The binder covered a stretch of strand on a single-stranded DNA-binding protein, the charged loop that followed it, and a neighbouring patch of aromatic and aliphatic side chains. It was an antibody Fv, whose light chain (LC) lay along the strand while its heavy chain (HC) met the loop and the patch. Every structure and binding outcome here came from computation, and none was measured.

Target sequence: MRTGFYIVGVLKGYKASTFTNRDTGEVKDKHNIGIQLQDPDGYGGYNTTTQEIKVDERCINEGFKRTIQQHKDKLVMILVYPREWAMDGGRKGITYNFDENSMIQPIDENK

Starting design: VH: QITLKESGPTLVKPTQTLTLTCTVSGFSLTDQMVHWIRQPPGKALEWLGVIFKKDSKNYNAAFMSRLTITKDNSKNQVVLTMNNMDPVDTATYYCARLPNDYDPSAYWGQGTLVTVSS VL: DIQMTQSPSSLSASVGDRVTITCKASQDIIATLAWYQQKPGKAPKLLIYDADNRATGVPDRFSGSGYGTDFTFTISSLQPEDIATYFCQQSASKSVTFGQGTKLEIK

Modelled complex:
């Protein structure tokens, strides 16, 4: 198992859509994996959120799509590469990236 | 808090030029694109155009011959100019931020009704 | 331009009913579709973006699905406050296009 940053959660799927480049107006593809995360609610239960993981378009092929479908709605760990970003006007955040060095690994829960 | 607000005349005579100003707050026009959208009474929304961070624009082809969108980043203003107004141009005019890759939220102004009549 | 065709144009349903509205694009827009709610005299409110993502603060009874050209918006259990017109919107091209809307009334 490779070392690095892993997001652990329930795999919700893969989705392609588009966005408009705010500088130029060019329409570009975006590719995301959705992974559902749980935060404790303080009462023994959990609130859920969905984290998007940005997928490098070079990773998008039939093998990748089969892996997503095979593990959909299952607990997985995903090796990701966090990248900080900052924009004019002081806005900043973190994008979690999936690239050719990333992996999706199912977690066996031993039912 | 992010807001957009349209201002300008509410009554325009046929053939006149409409000028509407969208004043934004809570974000910089150097970071975001702003759309103009209108809605004739009881009808569907019609997208008019968008101005990007670097002042390039896309316009709806049906309006592009008489439509200009400009902005002043220092005044936080986006300006819609539409020439040769006609009674069919009577509508509520909105400025808006639509969902994008960094912010999936939408922010619309309250809208301003512009009536075109003699 | 990509045309967006909604169906039905109007709809009447009872509180608690499941309501379904469809939107069809004239070209493949993959998942670049949003759903809006608009109440009389108000600006549209975003409910769903990228076909199936609920916007922040939107109740769980609202959902979306679809990919490519065929999209569905669902209210799982209609509430009195859901009286509105609902629009789909595409932004997959340089131009933005809206559906003609579906007026939802409660019996």
């Amino acid at each position: 198992m490779r070392t690095g940053f892993y997001i652990v959660g329930v795999l919700k799927g893969y989705k392609a859509s588009t966005f408009t480049n705010r500088d130029t107006g060019e329409v570009k593809d975006k590719h995301n994996i959705g992974i559902q995360l749980q935060d404790p609610d303080g009462y023994g239960g959990y609130n859920t959120t969905t984290q998007e993981i940005k997928v490098d378009e070079r990773c998008i092929n039939e093998g990748f799509k089969r892996t997503i479908q095979q593990h959909k709605d299952k607990l997985v760990m995903i090796l990701v590469y966090p990248r900080e970003w900052a924009m004019d006007g002081g806005r900043k955040g973190i994008t979690y990236n999936f690239d050719e060095n990333s992996m999706i690994q199912p977690i066996d829960e031993n039912k | 808090q992010i807001t957009l607000k349209e201002s300008g005349p509410t009554l325009v005579k046929p053939t006149q030029t409409l000028t509407l100003t969208c004043t934004v707050s809570g974000f910089s026009l150097t970071d975001q694109m702003v759309h103009w959208i209108r809605q004739p009474p009881g009808k569907a929304l019609e997208w008019l155009g968008v101005i990007f961070k670097k002042d390039s624009k896309n316009y709806n082809a049906a309006f592009m011959s008489r439509l200009t969108i400009t902005k002043d980043n220092s005044k936080n203003q986006v300006v819609l100019t539409m020439n040769n107004m006609d009674p069919v141009d009577t509508a509520t005019y909105y400025c808006a931020r639509l969902p994008n890759d960094y912010d999936p939220s939408a922010y619309w102004g309250q809208g301003t009704l512009v009536t075109v009549s003699s | 331009d990509i045309q967006m065709t909604q169906s039905p144009s109007s709809l009447s349903a009872s509180v608690g009913d499941r309501v379904t509205i469809t939107c069809k694009a004239s070209q493949d827009i993959i998942a670049t579709l949003a759903w809006y709610q608009q109440k009389p005299g108000k600006a549209p409110k975003l409910l769903i973006y990228d076909a199936d993502n609920r916007a922040t603060g939107v109740p769980d009874r609202f959902s979306g699905s679809g990919y490519g050209t065929d999209f569905t918006f669902t209210i799982s259990s209609l509430q009195p406050e859901d009286i509105a017109t609902y629009f789909c919107q595409q932004s997959a091209s340089k131009s933005v296009t809206f559906g003609q809307g579906t007026k939802l009334e409660i019996k």

Residues are numbered sequentially along each chain, not by an antibody scheme. Each mutant was made from, and compared with, the best design so far, called the current lead.

## Mutant 1: HC D101E and LC I30R

When HC D101E and LC I30R were introduced into the starting design, predicted binding improved. In CDR-L1, LC I30 had rested against target A16 and S17, whereas arginine kept the A16 contact and formed a salt bridge with target D29. In CDR-H3, HC E101 stayed against target F19 and reached target K54. Either new charge pair could have helped, and both mutations were carried forward.

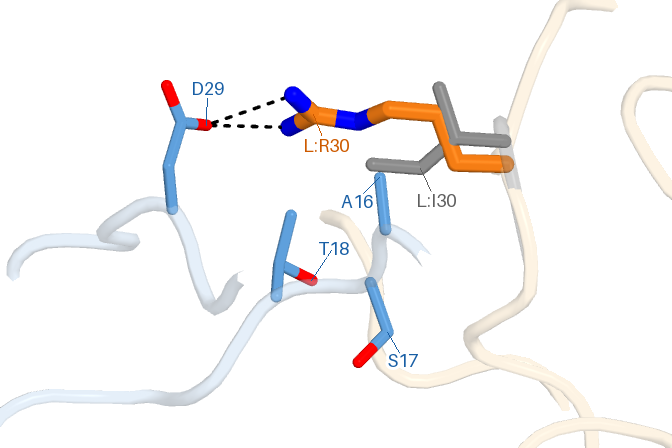
LC I30R, with the old side chain in gray, the new one in orange, and target A16, S17, T18 and D29 in blue. Throughout, dashed lines are the polar contacts of just the one model drawn; the text goes by what most predictions agree on, which may be fewer bonds.

## Mutant 2: HC K54Y and LC R30N

The mutant carrying HC K54Y and LC R30N was predicted to have far lower affinity and was dropped. HC K54 in CDR-H2 had only grazed target D23, while LC R30 had paired with target D29. Both mutations removed a positive charge near an aspartate, a plausible cost, although no reliable model of the complex emerged.

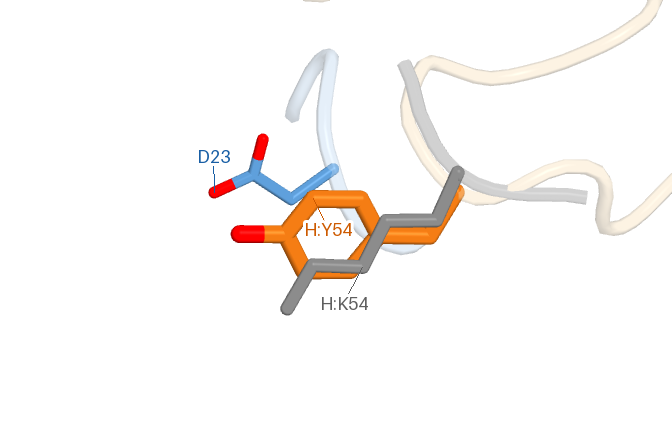
HC K54Y near target D23, laid onto the earlier design's pose.

## Mutant 3: HC K53A

HC K53A, when placed in the current lead, shifted predicted binding favorably and was kept. This CDR-H2 lysine had formed a salt bridge with target D23 but also lain against target R22. Alanine gave up both interactions, retaining contact with D23 and a backbone hydrogen bond to R22. Neighbouring HC K54 gained a backbone bond to target D23, while HC D31 lost a bond to target D88. Removing a long, positive side chain beside an arginine may have let the two backbones fit together better.

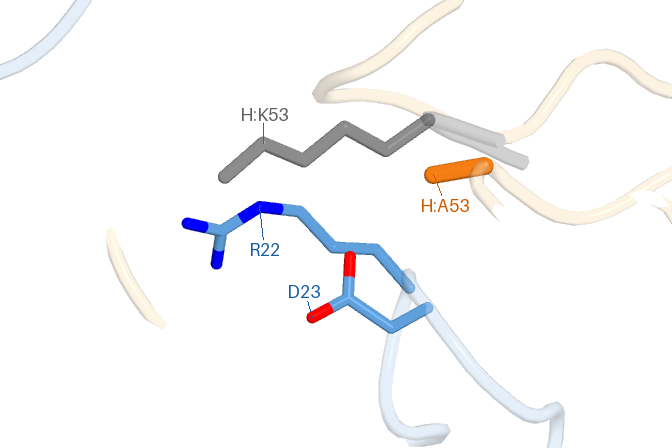
HC K53A beside target R22 and D23.

## Mutant 4: HC K54E and LC D50E

With HC K54E and LC D50E, the binder's predicted hold loosened sharply, and the pair was discarded. HC K54 had lain against target D23, and LC D50 in CDR-L2 had hydrogen-bonded to target K15 and S17 and paired with target K30. The mutant could not be placed with confidence. Repulsion from target D23 and an overlong acid in CDR-L2 were both possible causes.

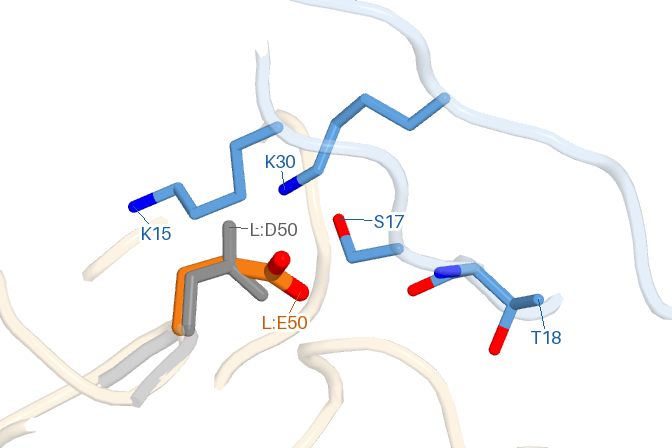
LC D50E near target K15, S17, T18 and K30, laid onto the earlier design's pose.

## Mutant 5: HC D103E and LC D50Q

With HC D103E and LC D50Q, the design ranked below the current lead in predicted binding and was set aside. HC D103 in CDR-H3 had formed a salt bridge with target R91, but glutamate made no stable contact despite its identical charge. LC Q50 kept the backbone hydrogen bond with target K15 and lost the links to target S17 and K30. The missing charge pairs probably outweighed gains elsewhere, such as a bond from HC N100 to target T20.

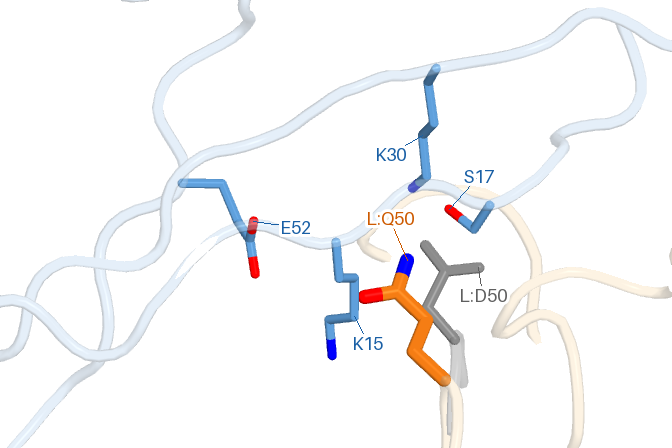
LC D50Q among target K15, S17, K30 and E52.

## Mutant 6: HC K54N and HC Y102M

For the HC K54N and HC Y102M mutant, computed binding deteriorated greatly, so neither mutation was kept. HC K54 had touched target D23, and HC Y102 in CDR-H3 had nestled against target R22, W85 and M87. Losing the charge or the aromatic ring might have mattered, but there was no trustworthy structure to inspect.

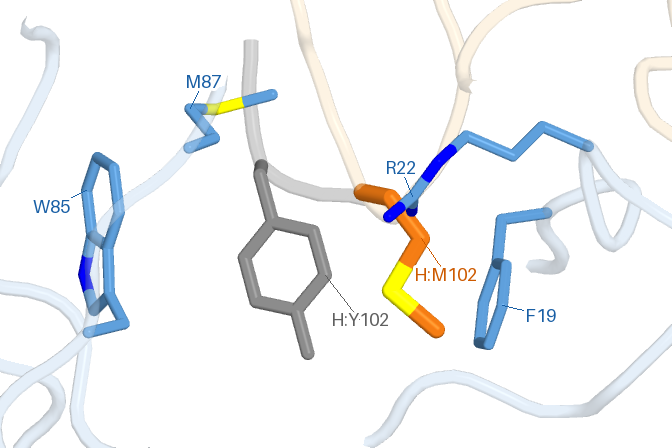
HC Y102M near target F19, R22, W85 and M87, laid onto the earlier design's pose.

## Mutant 7: HC M33L

When HC M33L was introduced into the current lead, predicted binding weakened. This CDR-H1 methionine had touched target T20 and R22, whereas leucine reached only R22. The shorter, branched side chain probably followed the surface less well, and a new hydrogen bond between LC A92 and target T18 did not compensate. Methionine stayed.

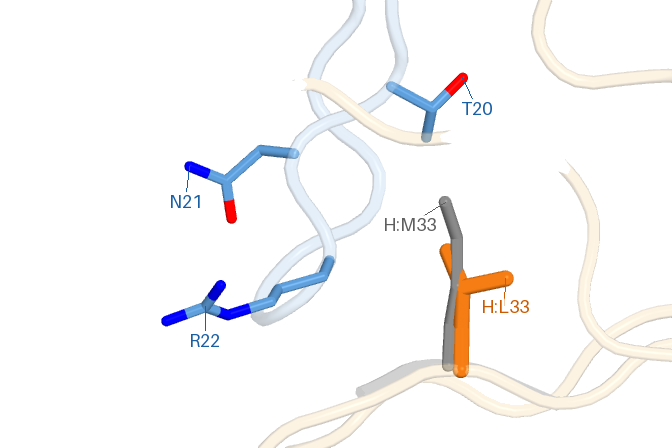
HC M33L beside target T20, N21 and R22.

## Mutant 8: LC T32Y

LC T32Y was computed to be strongly affinity-lowering and was rejected. The CDR-L1 threonine had hydrogen-bonded to both the backbone and the side chain of target T18. Tyrosine also has a hydroxyl, but at the far end of a large ring. It probably could not fit the same space or make the same bonds, though its bound arrangement remained uncertain.

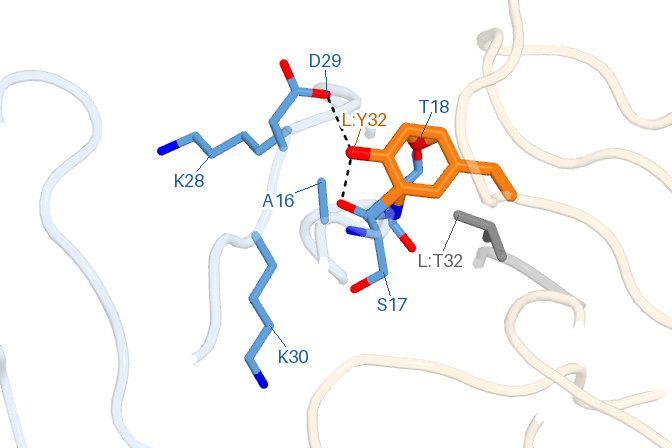
LC T32Y with target A16, S17, T18, K28, D29 and K30.

## Mutant 9: HC K54R and LC K94M

HC K54R and LC K94M, when placed in the current lead, shifted predicted binding very unfavorably and were dropped. HC K54 had bonded through its backbone to target D23, while LC K94 in CDR-L3 had merely brushed target G25 and V27. No dependable complex was obtained, and since arginine preserved the charge near target D23, the old contacts did not explain so large a loss.

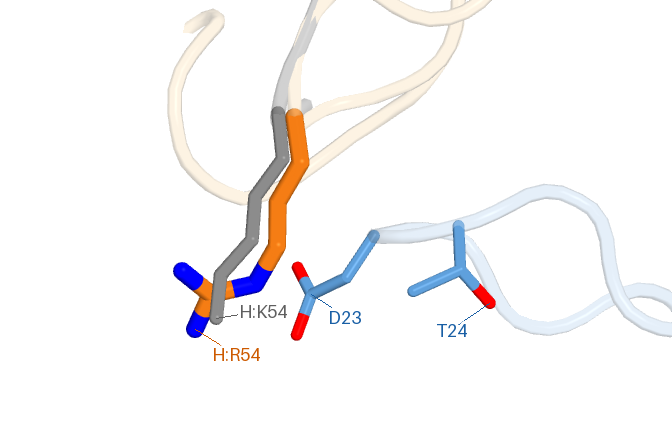
HC K54R near target D23 and T24, laid onto the earlier design's pose.

## Mutant 10: LC A31G and LC N53D

With LC A31G and LC N53D, the modelled hold on the target loosened greatly, and the current lead stood. In CDR-L1, glycine kept the backbone bond to target A16 but lost alanine's packing against target K15. In CDR-L2, LC N53 had hydrogen-bonded to target K15 and E52. Aspartate paired with that lysine but put a negative charge beside the glutamate. An amide, able to donate and accept hydrogen bonds, may have suited this mixed site better, although the glycine could also have contributed to the loss.

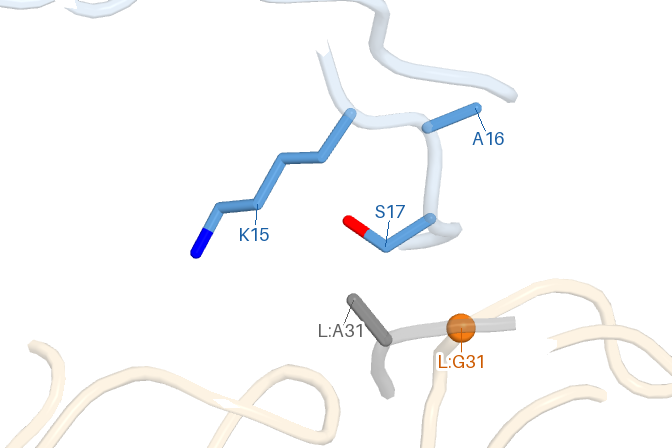
LC A31G beside target K15, A16 and S17.

## Mutant 11: HC F27R and HC S56F

With HC F27R and HC S56F, the design was predicted to rank far below the current lead as a binder and was discarded. HC S56 in CDR-H2 had hydrogen-bonded to the backbone of target T24, which a phenylalanine side chain cannot do. HC F27 in CDR-H1 had made no lasting target contact but may have supported its own loop. Without a credible bound model, both explanations remained tentative.

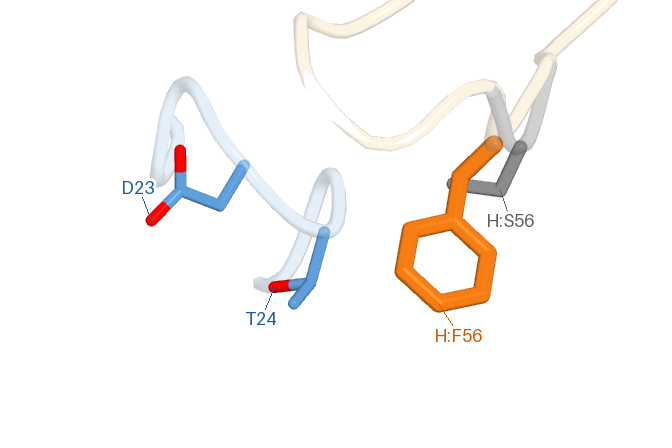
HC S56F near target D23 and T24, laid onto the earlier design's pose.

## Mutant 12: HC Q32D and LC V96W

For the HC Q32D and LC V96W mutant, predicted binding improved, and both mutations joined the current lead. In CDR-H1, HC Q32 had skimmed target R22 and M87, and aspartate skimmed only R22. In CDR-L3, tryptophan just reached target T20, where valine had made no consistent contact. Elsewhere, HC D31 regained its bond to the backbone of target D88, and HC F52 gained contact with target D23. The benefit may therefore have been indirect, and it could not be assigned to either mutation alone.

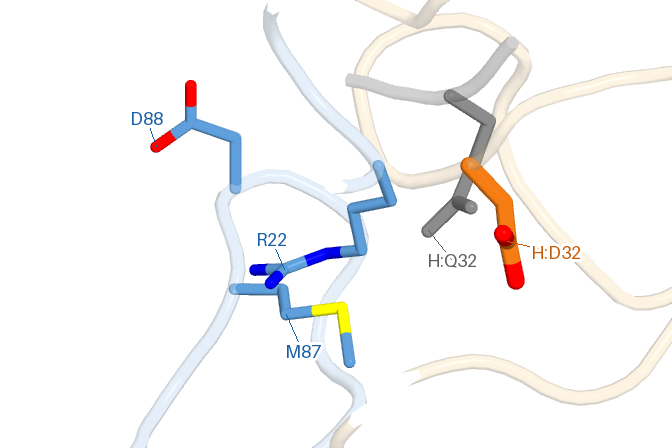
HC Q32D near target R22, M87 and D88.

## Mutant 13: HC R97G and HC E101D

When HC R97G and HC E101D were introduced into CDR-H3, predicted binding was essentially unchanged, and neither was adopted. Glycine removed a positive charge near target R91. Aspartate kept glutamate's contact with target F19 and added a salt bridge to target R22. These apparent gains may have been offset as HC M33 lost contact with target T20.

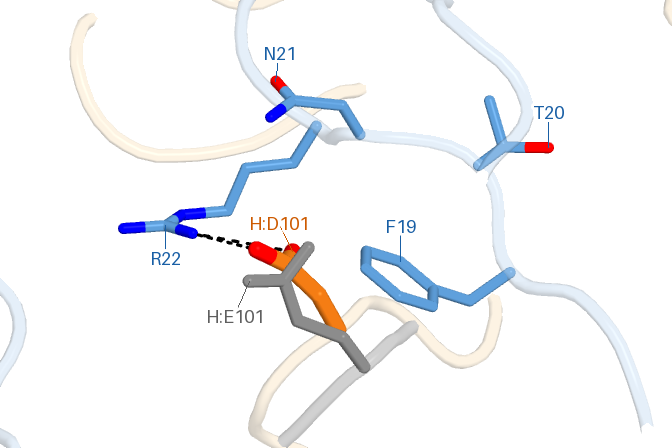
HC E101D beside target F19, T20, N21 and R22.

## Mutant 14: HC D31T and LC R30D

The combination of HC D31T and LC R30D was predicted to lower affinity and was not kept. In CDR-H1, threonine still hydrogen-bonded to target R22 and D88 but lost aspartate's packing against target M87 and D88. Reversing the charge of LC R30 removed its salt bridge with target D29, leaving only glancing contacts along the strand. Either loss could have mattered, as could that of the contact between HC M33 and target T20.

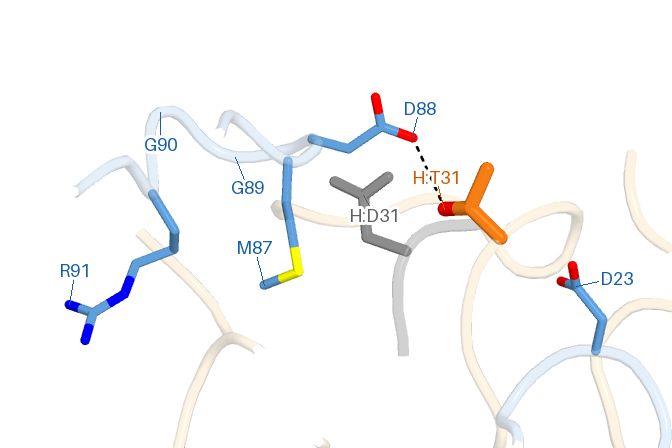
HC D31T with target D23, M87, D88 and R91.

## Mutant 15: HC E101M

HC E101M, when placed in the current lead, shifted computed binding unfavorably, so glutamate stayed. Methionine retained the contact with target F19 and also touched target K54, while HC M33 lost target T20. An acid may simply have been better suited to a position within reach of target R22 and K54.

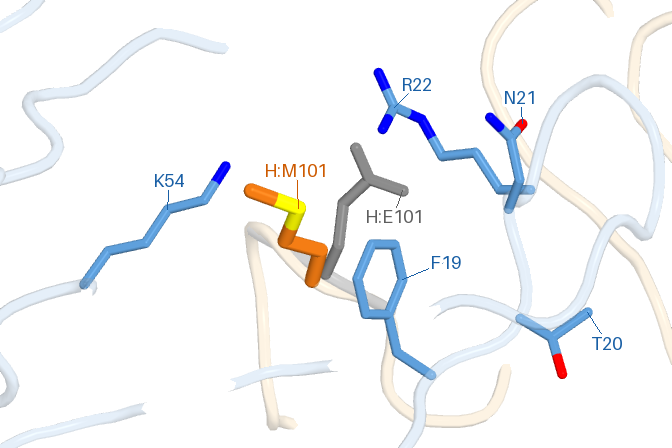
HC E101M among target F19, T20, R22 and K54.

## Mutant 16: HC Y102L and LC N53S

With HC Y102L and LC N53S, the binder's expected hold was about the same, and the current lead was retained. Leucine kept tyrosine's contacts with target W85 and M87 but not with target R22, which gained interactions with HC D31 and HC E101. Serine preserved asparagine's hydrogen bonds to target K15 and E52. Each replacement apparently did much of the old job, although HC M33 and HC F52 lost some packing.

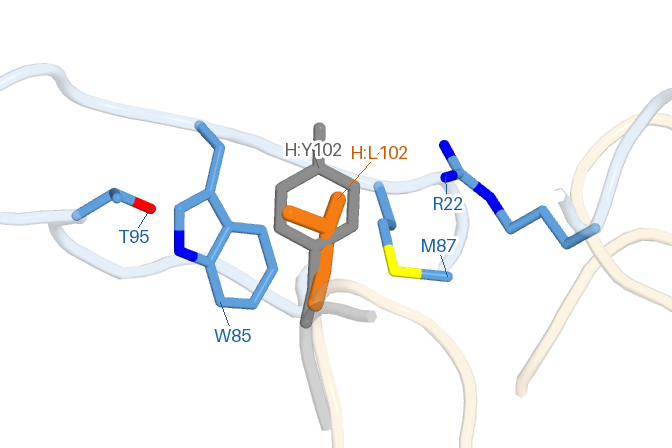
HC Y102L beside target R22, W85, M87 and T95.

## The resulting design and its interface

The best design overall was mutant 12, which carried HC Q32D, HC K53A, HC D101E, LC I30R and LC V96W. It was predicted to bind far better than the starting design, and its interface was modelled with confidence.

Final design: VH: QITLKESGPTLVKPTQTLTLTCTVSGFSLTDDMVHWIRQPPGKALEWLGVIFAKDSKNYNAAFMSRLTITKDNSKNQVVLTMNNMDPVDTATYYCARLPNEYDPSAYWGQGTLVTVSS VL: DIQMTQSPSSLSASVGDRVTITCKASQDIRATLAWYQQKPGKAPKLLIYDADNRATGVPDRFSGSGYGTDFTFTISSLQPEDIATYFCQQSASKSWTFGQGTKLEIK

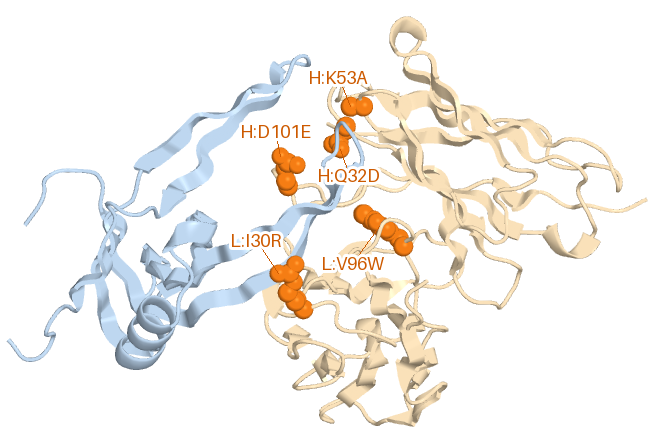
The whole final complex, with the target in pale blue, the binder in pale orange, and side chains that differ from the start as orange spheres.

Along the strand, the predictions favored closely matched polar groups. These were a positive side chain at LC 30 for target D29, a small hydroxyl-bearing one at LC 32 for target T18, and aspartate at LC 50 for target K30. A neutral hydrogen-bonding residue at LC 53 bridged target K15 and E52, with LC A31 and LC D52 also engaging that lysine.

Around the loop from target R22 to G25, they favored methionine at HC 33 and a small residue at HC 53, alongside the ring of HC F52 and the hydroxyl of HC S56. The better designs also had an acid at HC 101, aspartate at HC 103 for target R91, and tyrosine or possibly leucine at HC 102 against target W85 and M87. Lysine was the safest choice at HC 54, since every mutant that replaced it fared far worse, though each also carried a second mutation.

The predictions argued against bulk at LC 32, leucine at HC 33 and methionine at HC 101. On the weaker evidence of paired mutations, they also discouraged bulk at HC 56, new acids facing target D23, D29 or E52, and lengthening an aspartate that already reached its partner.